# Side-chain substitutions in a minibinder against a cyanobacterial transposase

Target sequence: MSEAHISQNNDRTLEKALTNRIIDDYFDNSESWLRAILRMCIFSLAHLNKKPVFIVECPNQAVAKRLSRKTYPFRGLVYYLTDNLYSGDRTLFCYQDTKDGTWHCFDTSTNSWRNLHNLRSRS

Starting binder sequence: SNTEFVVHLIKRDLSSGRYRLEPPLLLQIARRYKNNPEVRDALIEDLEKDPGADTDPELQEALRILREEA

The target was a transposase from Cyanobacteriota, or possibly one domain of it, and the binder was a 70-residue miniprotein. The site combined hydrophobic target residues on helices (L14, L18, I22, L81) and a strand (F43, L45) with polar neighbours such as D11, E15, R21, D25 and H47. The binder faced it with two helices and the adjoining loops. Binding was never measured, so every structure and effect described here is a computational prediction.

Each mutant was made from, and compared with, the best design so far.

## 1. S1T, L9Y and E22R

In the starting binder, S1 grazed the target, L9 lay against target L18, and E22 formed a salt bridge with target R21. With all three substitutions present, the binder's hold was predicted to loosen, and the mutant was set aside. It could not be placed reliably on the target, and no single substitution could be blamed.

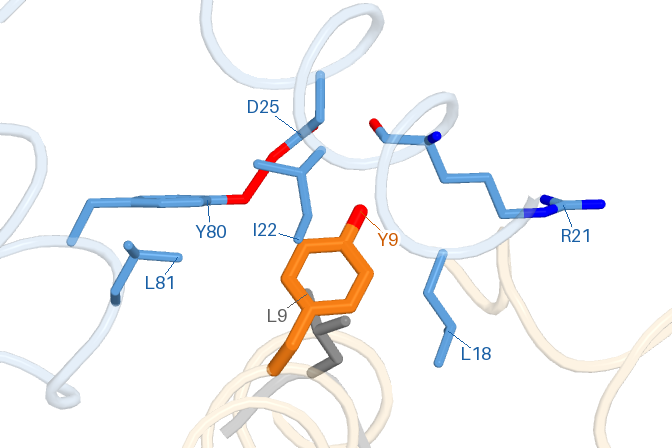
Binder L9Y near target L18, R21 and I22, with the old side chain gray, the new one orange and target residues blue. Only one of the repeated predictions is pictured each time, with dashes for its possible hydrogen bonds; some don't hold up in repeat predictions, and the text doesn't count them.

## 2. V6E

V6, in the binder's first helix, only brushed target L18. When modelled, V6E appeared to leave binding about the same, and it was not retained. The glutamate rested on L18 but approached the like charge of target E15. The binder shifted, losing hydrogen bonds to target E15 and H47 while gaining one to Y86 and a salt bridge to R21. These changes may have cancelled out.

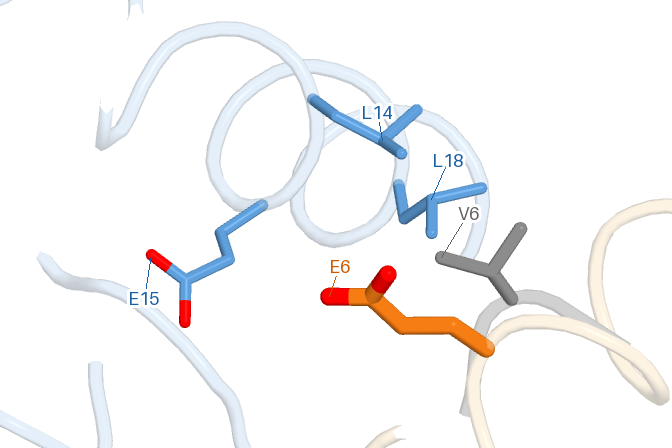
Binder V6E beside target L14, E15 and L18.

## 3. L25Y

L25, in the binder's second helix, lay against target L18. The L25Y substitution reduced predicted affinity and was discarded. No dependable binding arrangement emerged, but a large ring with a polar tip may have fitted poorly where two leucines had met.

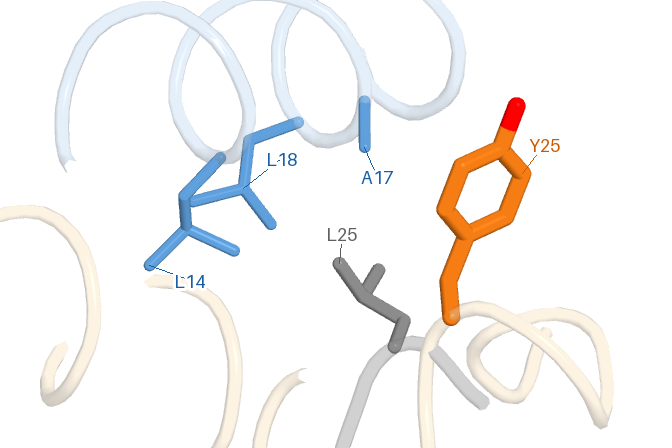
Binder L25Y with target L14, A17 and L18.

## 4. Y33I

Farther along the same helix, binder Y33 rested on target L14. Isoleucine here disfavored binding in the model, so tyrosine stayed. The mutant's position was uncertain, though the shorter, branched side chain may have been unable to cover L14 as the ring had.

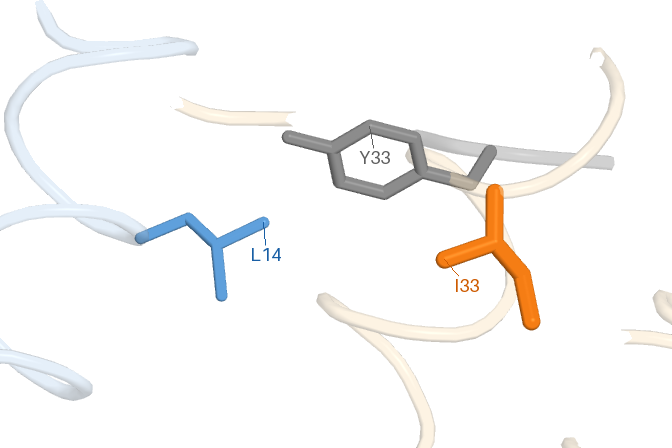
Binder Y33I, superimposed on the earlier pose, beside target L14.

## 5. N2I

N2, in the binder's N-terminal loop, touched target E15 and formed a hydrogen bond with it. With N2I in place, the binder was expected to bind less well, and the substitution was dropped. Its contacts could not be assigned with confidence. A branched hydrocarbon may have been a poor replacement for a compact polar group at this position.

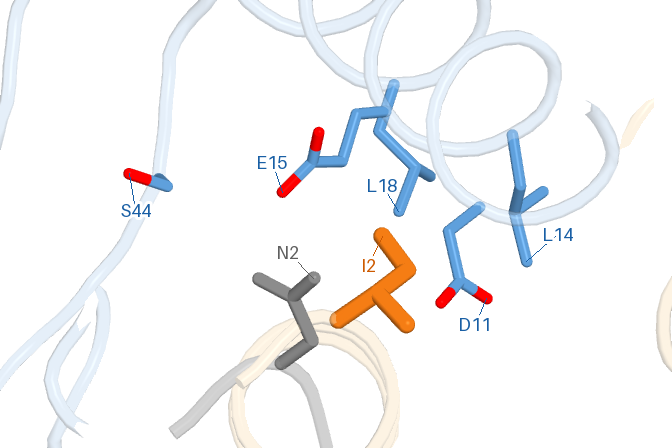
Binder N2I near target E15, L18 and S44.

## 6. F5D

F5 projected from the binder's first helix into a cluster formed by target L18, I22, F43, L45 and L81. With aspartate there, the computed hold on the target loosened, and F5D was rejected. The model found no convincing complex. Burying a carboxylate among nonpolar groups strips it of water without supplying a partner, which probably contributed.

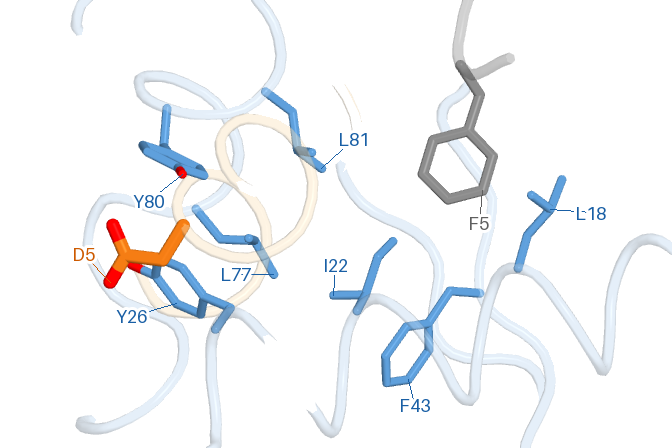
Binder F5D, overlaid on the earlier pose, among target L18, I22, F43 and L81.

## 7. N2R

Binder N2, the hydrogen-bond partner of target E15, was next changed to arginine. The modelled substitution appeared to impair binding and was not kept. Although arginine could in principle pair with E15, the binder had no reliable placement. Together with N2I, this suggested that the position suited a side chain both small and polar.

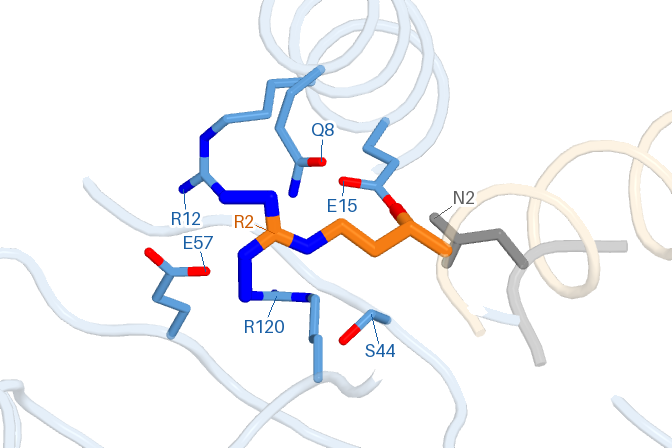
Binder N2R near target R12, E15 and S44.

## 8. L21Y

L21, in the loop between the binder's first two helices, lay against target R21. L21Y lowered the predicted affinity, so leucine was retained. The new contacts were uncertain. Leucine can nestle along the hydrocarbon stem of an arginine, and a larger, rigid ring may not have reproduced that fit.

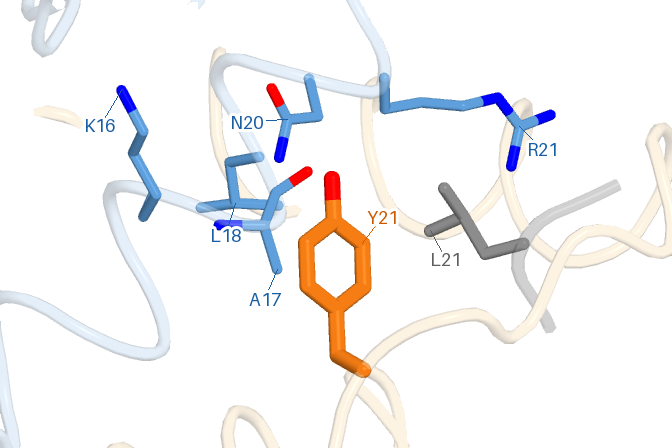
Binder L21Y, superimposed on the earlier pose, near target A17, L18 and R21.

## 9. L21W, I29M and R32L

Binder L21 contacted target R21, while binder I29 and R32 both met target L14. R32 also touched target D11 and hydrogen-bonded to the backbone of N10. Together, these substitutions disfavored binding in the prediction, and none was carried forward. No trustworthy arrangement was obtained. Tryptophan may have repeated the difficulty of L21Y, but its effect could not be separated from the others.

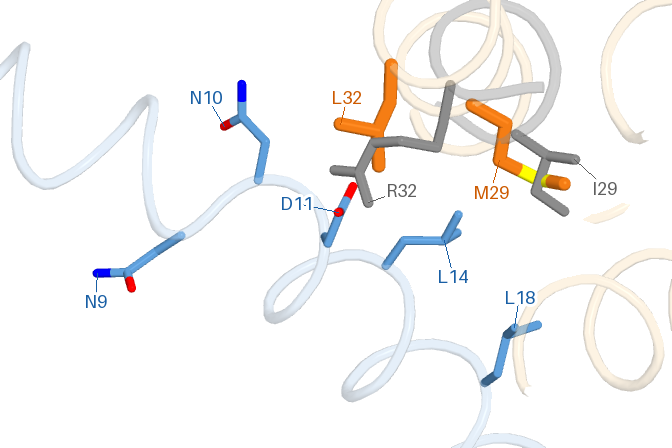
Binder R32L and I29M with target N10, D11 and L14.

## 10. R32N

Here binder R32, with its contacts to target N10, D11 and L14, was changed alone. With R32N in place, the binder was expected to bind about as well as before, and arginine stayed. Asparagine preserved only the contact with L14, suggesting that the longer reach to N10 and D11 contributed little in this design.

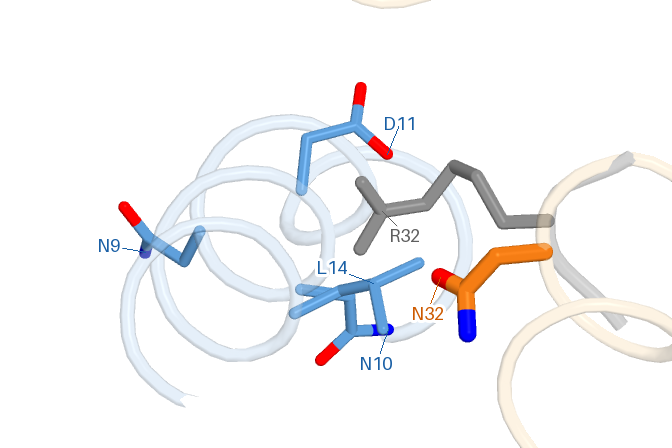
Binder R32N beside target N9, N10, D11 and L14.

## 11. L21D

This mutant placed an acid where binder L21 had leaned on target R21. The binder's grip was predicted to weaken, and L21D was discarded. Despite the opposite charges, no well-defined complex emerged. As with L21Y, the likeliest reading was that a nonpolar side chain of leucine's size and shape mattered here.

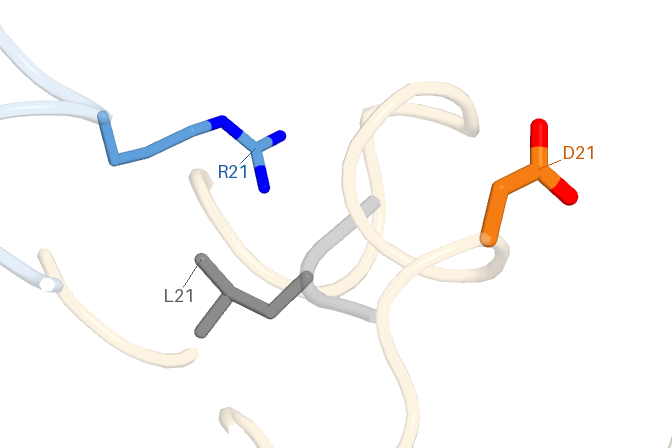
Binder L21D, overlaid on the earlier pose, beside target R21.

## 12. L9Y

Binder L9, which met target L18 from the first helix, was now replaced without the accompanying substitutions of mutant 1. Modelled alone, L9Y appeared to impair binding and was rejected. The binder's placement was again uncertain, perhaps because tyrosine crowded the target helix. L9Y could therefore have accounted for the earlier loss, although S1T and E22R were not shown to be harmless.

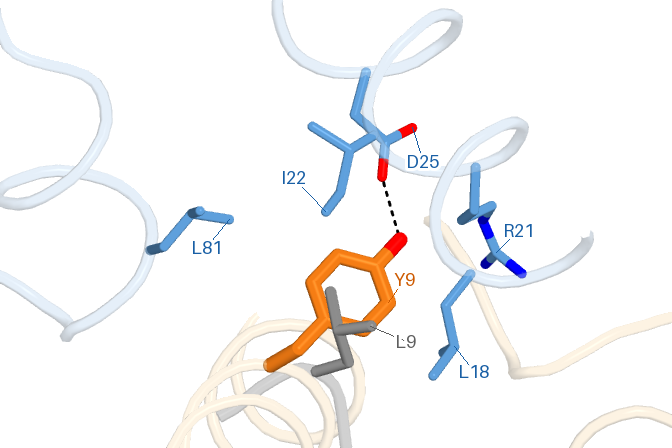
Binder L9Y among target L18, R21, I22, D25 and L81.

## 13. Q28M

Q28, in the binder's second helix, made only glancing contact with target T13 and L14. The Q28M substitution enhanced predicted affinity, and this mutant became the best design so far. Methionine settled against L14, probably covering that hydrophobic side chain better than a polar amide of similar length could. The gain came even though binder N2 lost its hydrogen bond to target E15 and binder R12 lost contact with target Y80.

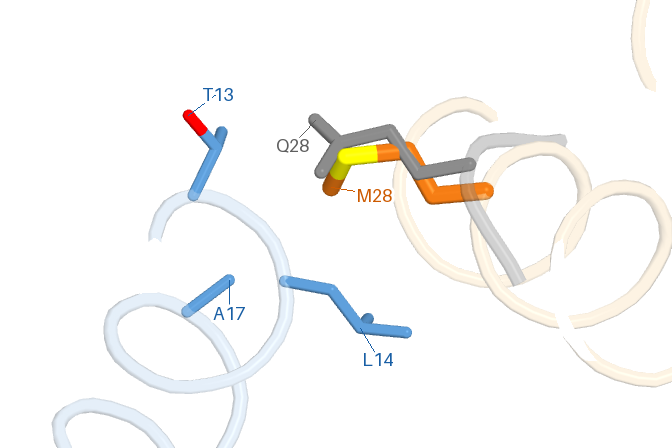
Binder Q28M with target T13, L14 and A17.

## 14. F5I

In the design carrying Q28M, binder F5 lay against target I22, F43 and L81. Isoleucine at this position strongly favored binding in the model, and F5I was carried forward. I5 contacted target I22 and the strand residues S44 and L45. Elsewhere, binder N2 met target S44, and binder H8 and R12 gained hydrogen bonds to target D83 and Y26, respectively.

Unlike aspartate, isoleucine preserved the position's hydrophobic character. Its smaller volume may have let the first helix seat more favorably, spreading the benefit to neighbouring residues.

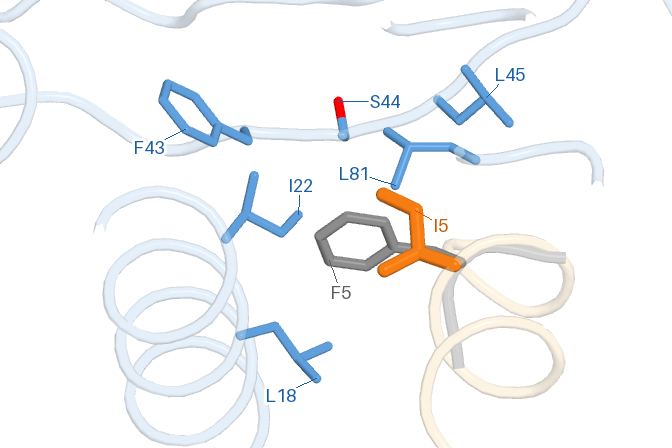
Binder F5I among target I22, F43, S44, L45 and L81.

## 15. Y19F

Binder Y19, in the interhelical loop, formed a backbone hydrogen bond to target R21. With Y19F in place, predicted binding was about the same, and the mutant was not adopted. The bond survived, as expected of an interaction that did not use the tyrosine hydroxyl. Binder H8 no longer rested against target Y26, at little apparent cost.

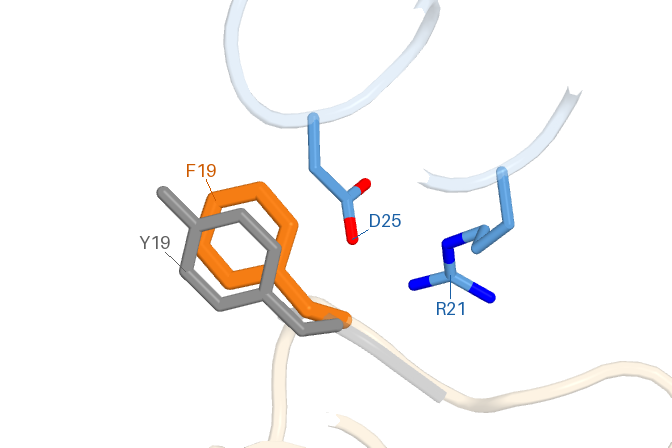
Binder Y19F near target R21 and D25.

## 16. E4V

E4, early in the binder's first helix, touched target L45 and hydrogen-bonded to target H47. With valine present, the binder's hold was predicted to remain much as it was, and glutamate stayed. V4 kept the L45 contact and added one with target T82, so extra packing may have offset the missing hydrogen bond.

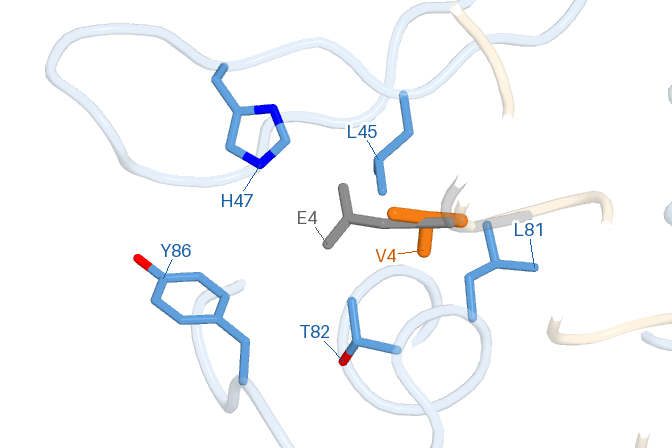
Binder E4V beside target L45, H47 and T82.

## 17. H8N

From the first helix, binder H8 lay against target Y26 and L81 and formed hydrogen bonds with Y26, D83 and the backbone of Y80. In the model, H8N appeared to impair binding, and histidine was kept. Asparagine still touched L81 and bonded to the backbones of Y80 and L81, but no longer engaged Y26 or D83. Binder R12 moved against target Y80, giving up its salt bridge to D25 and hydrogen bond to Y26. The shorter amide seemed unable to sustain the wider polar network.

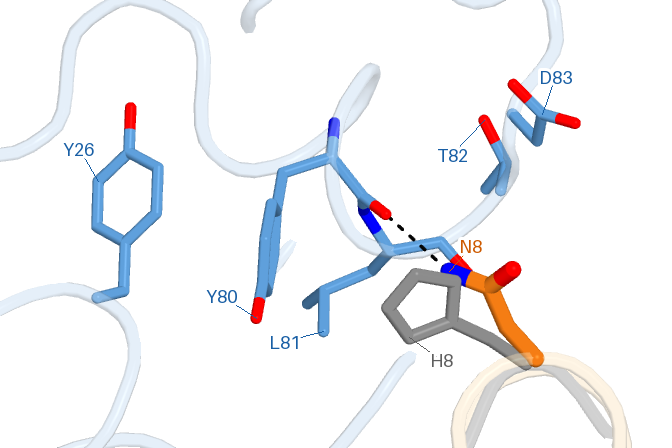
Binder H8N among target Y26, Y80, L81 and D83.

## 18. Y19F, A53V and A70Q

Binder Y19 bonded to target R21 through its backbone, whereas the binder loop residues A53 and A70 had no consistent contact with the target. The combined substitutions enhanced predicted affinity, and all three joined Q28M and F5I in the best design so far.

None of the new residues engaged the target persistently. Binder H8 and R12 exchanged their contacts with target Y26 for new ones with Y80, and binder R32 gained a hydrogen bond to the backbone of target D11. The contacts did not explain how the substitutions produced the gain. Y19F alone had been neutral, and neither alanine substitution was tested separately.

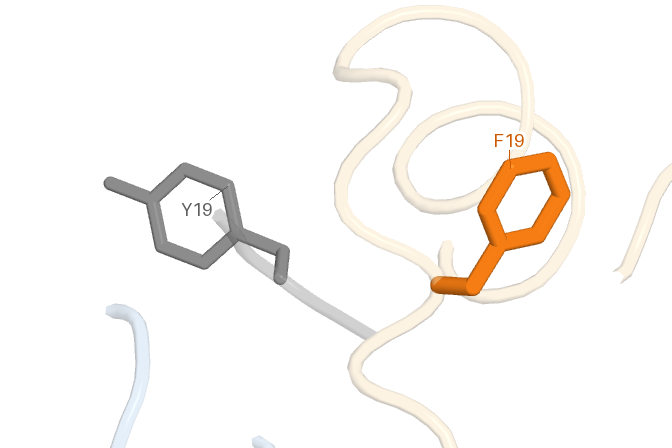
Binder Y19F, with the earlier binder overlaid on the new pose and no target residue near enough to be drawn.

## 19. E4I, H8L and R12H

Along the first helix, binder E4 hydrogen-bonded to target H47, and binder H8 to target D83 and the Y80 backbone. Binder R12 formed a salt bridge with target D25 and a hydrogen bond with Y80. Replacing all three strongly disfavored predicted binding, and the mutant was rejected.

These polar bonds all disappeared. I4 touched target L45, L8 rested on target L81 and T82, and H12 only skimmed Y80. Binder I5 and L9 also lost contact with target I22 and R21, respectively. Hydrophobic contacts, including new ones from binder F19, apparently could not replace the polar network, although each substitution's share remained unknown.

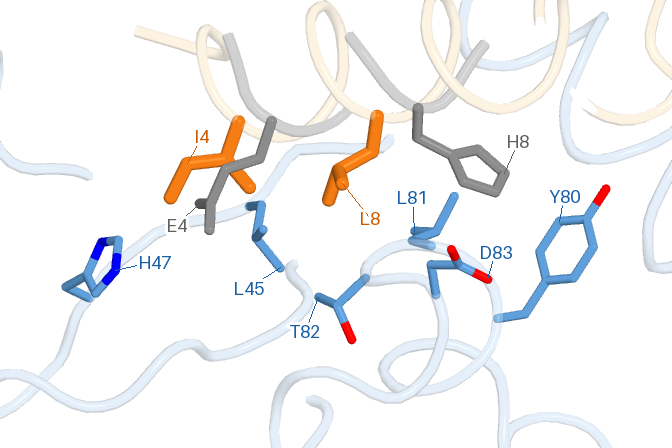
Binder H8L and E4I near target L45, H47, L81, T82 and D83.

## The final design and the preferences of the site

The best design overall was mutant 18, which carried F5I, Y19F, Q28M, A53V and A70Q. It was predicted to bind far better than the starting binder, and its interface was modelled with confidence.

Final binder sequence: SNTEIVVHLIKRDLSSGRFRLEPPLLLMIARRYKNNPEVRDALIEDLEKDPGVDTDPELQEALRILREEQ

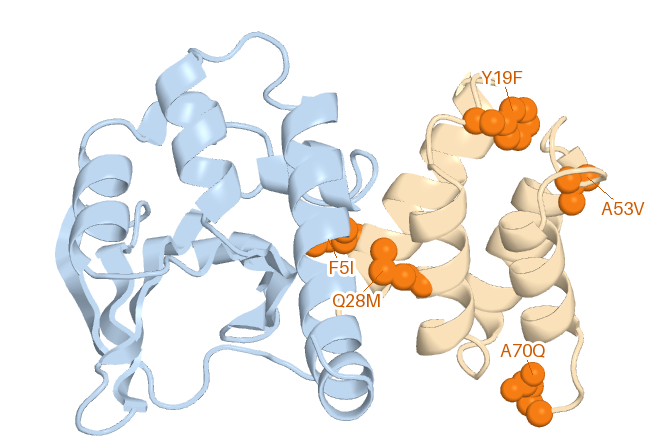
The final complex, with the target pale blue, the binder pale orange and side chains that differ from the start shown as orange spheres.

The predictions favored hydrophobic side chains of closely matched size. At binder position 5, isoleucine suited the surface formed by target I22, S44, L45 and L81 far better than phenylalanine. Around target L14, they favored methionine at binder position 28 and tyrosine at 33. Leucine remained preferable at binder positions 9, 21 and 25, near target L18 and R21.

They also favored specific polar partners around this packing: a compact asparagine at binder position 2, histidine at 8 for target Y80 and D83, and probably arginine at 12 for target D25 and Y80, though R12 was never changed alone. Binder positions 4, 6, 19 and 32 each tolerated the single substitution tried. On this computed evidence, the changes to avoid were aspartate at 5 or 21, tyrosine at 9, 21 or 25, isoleucine or arginine at 2, isoleucine at 33, asparagine at 8, and wholesale replacement of the first helix's polar contacts.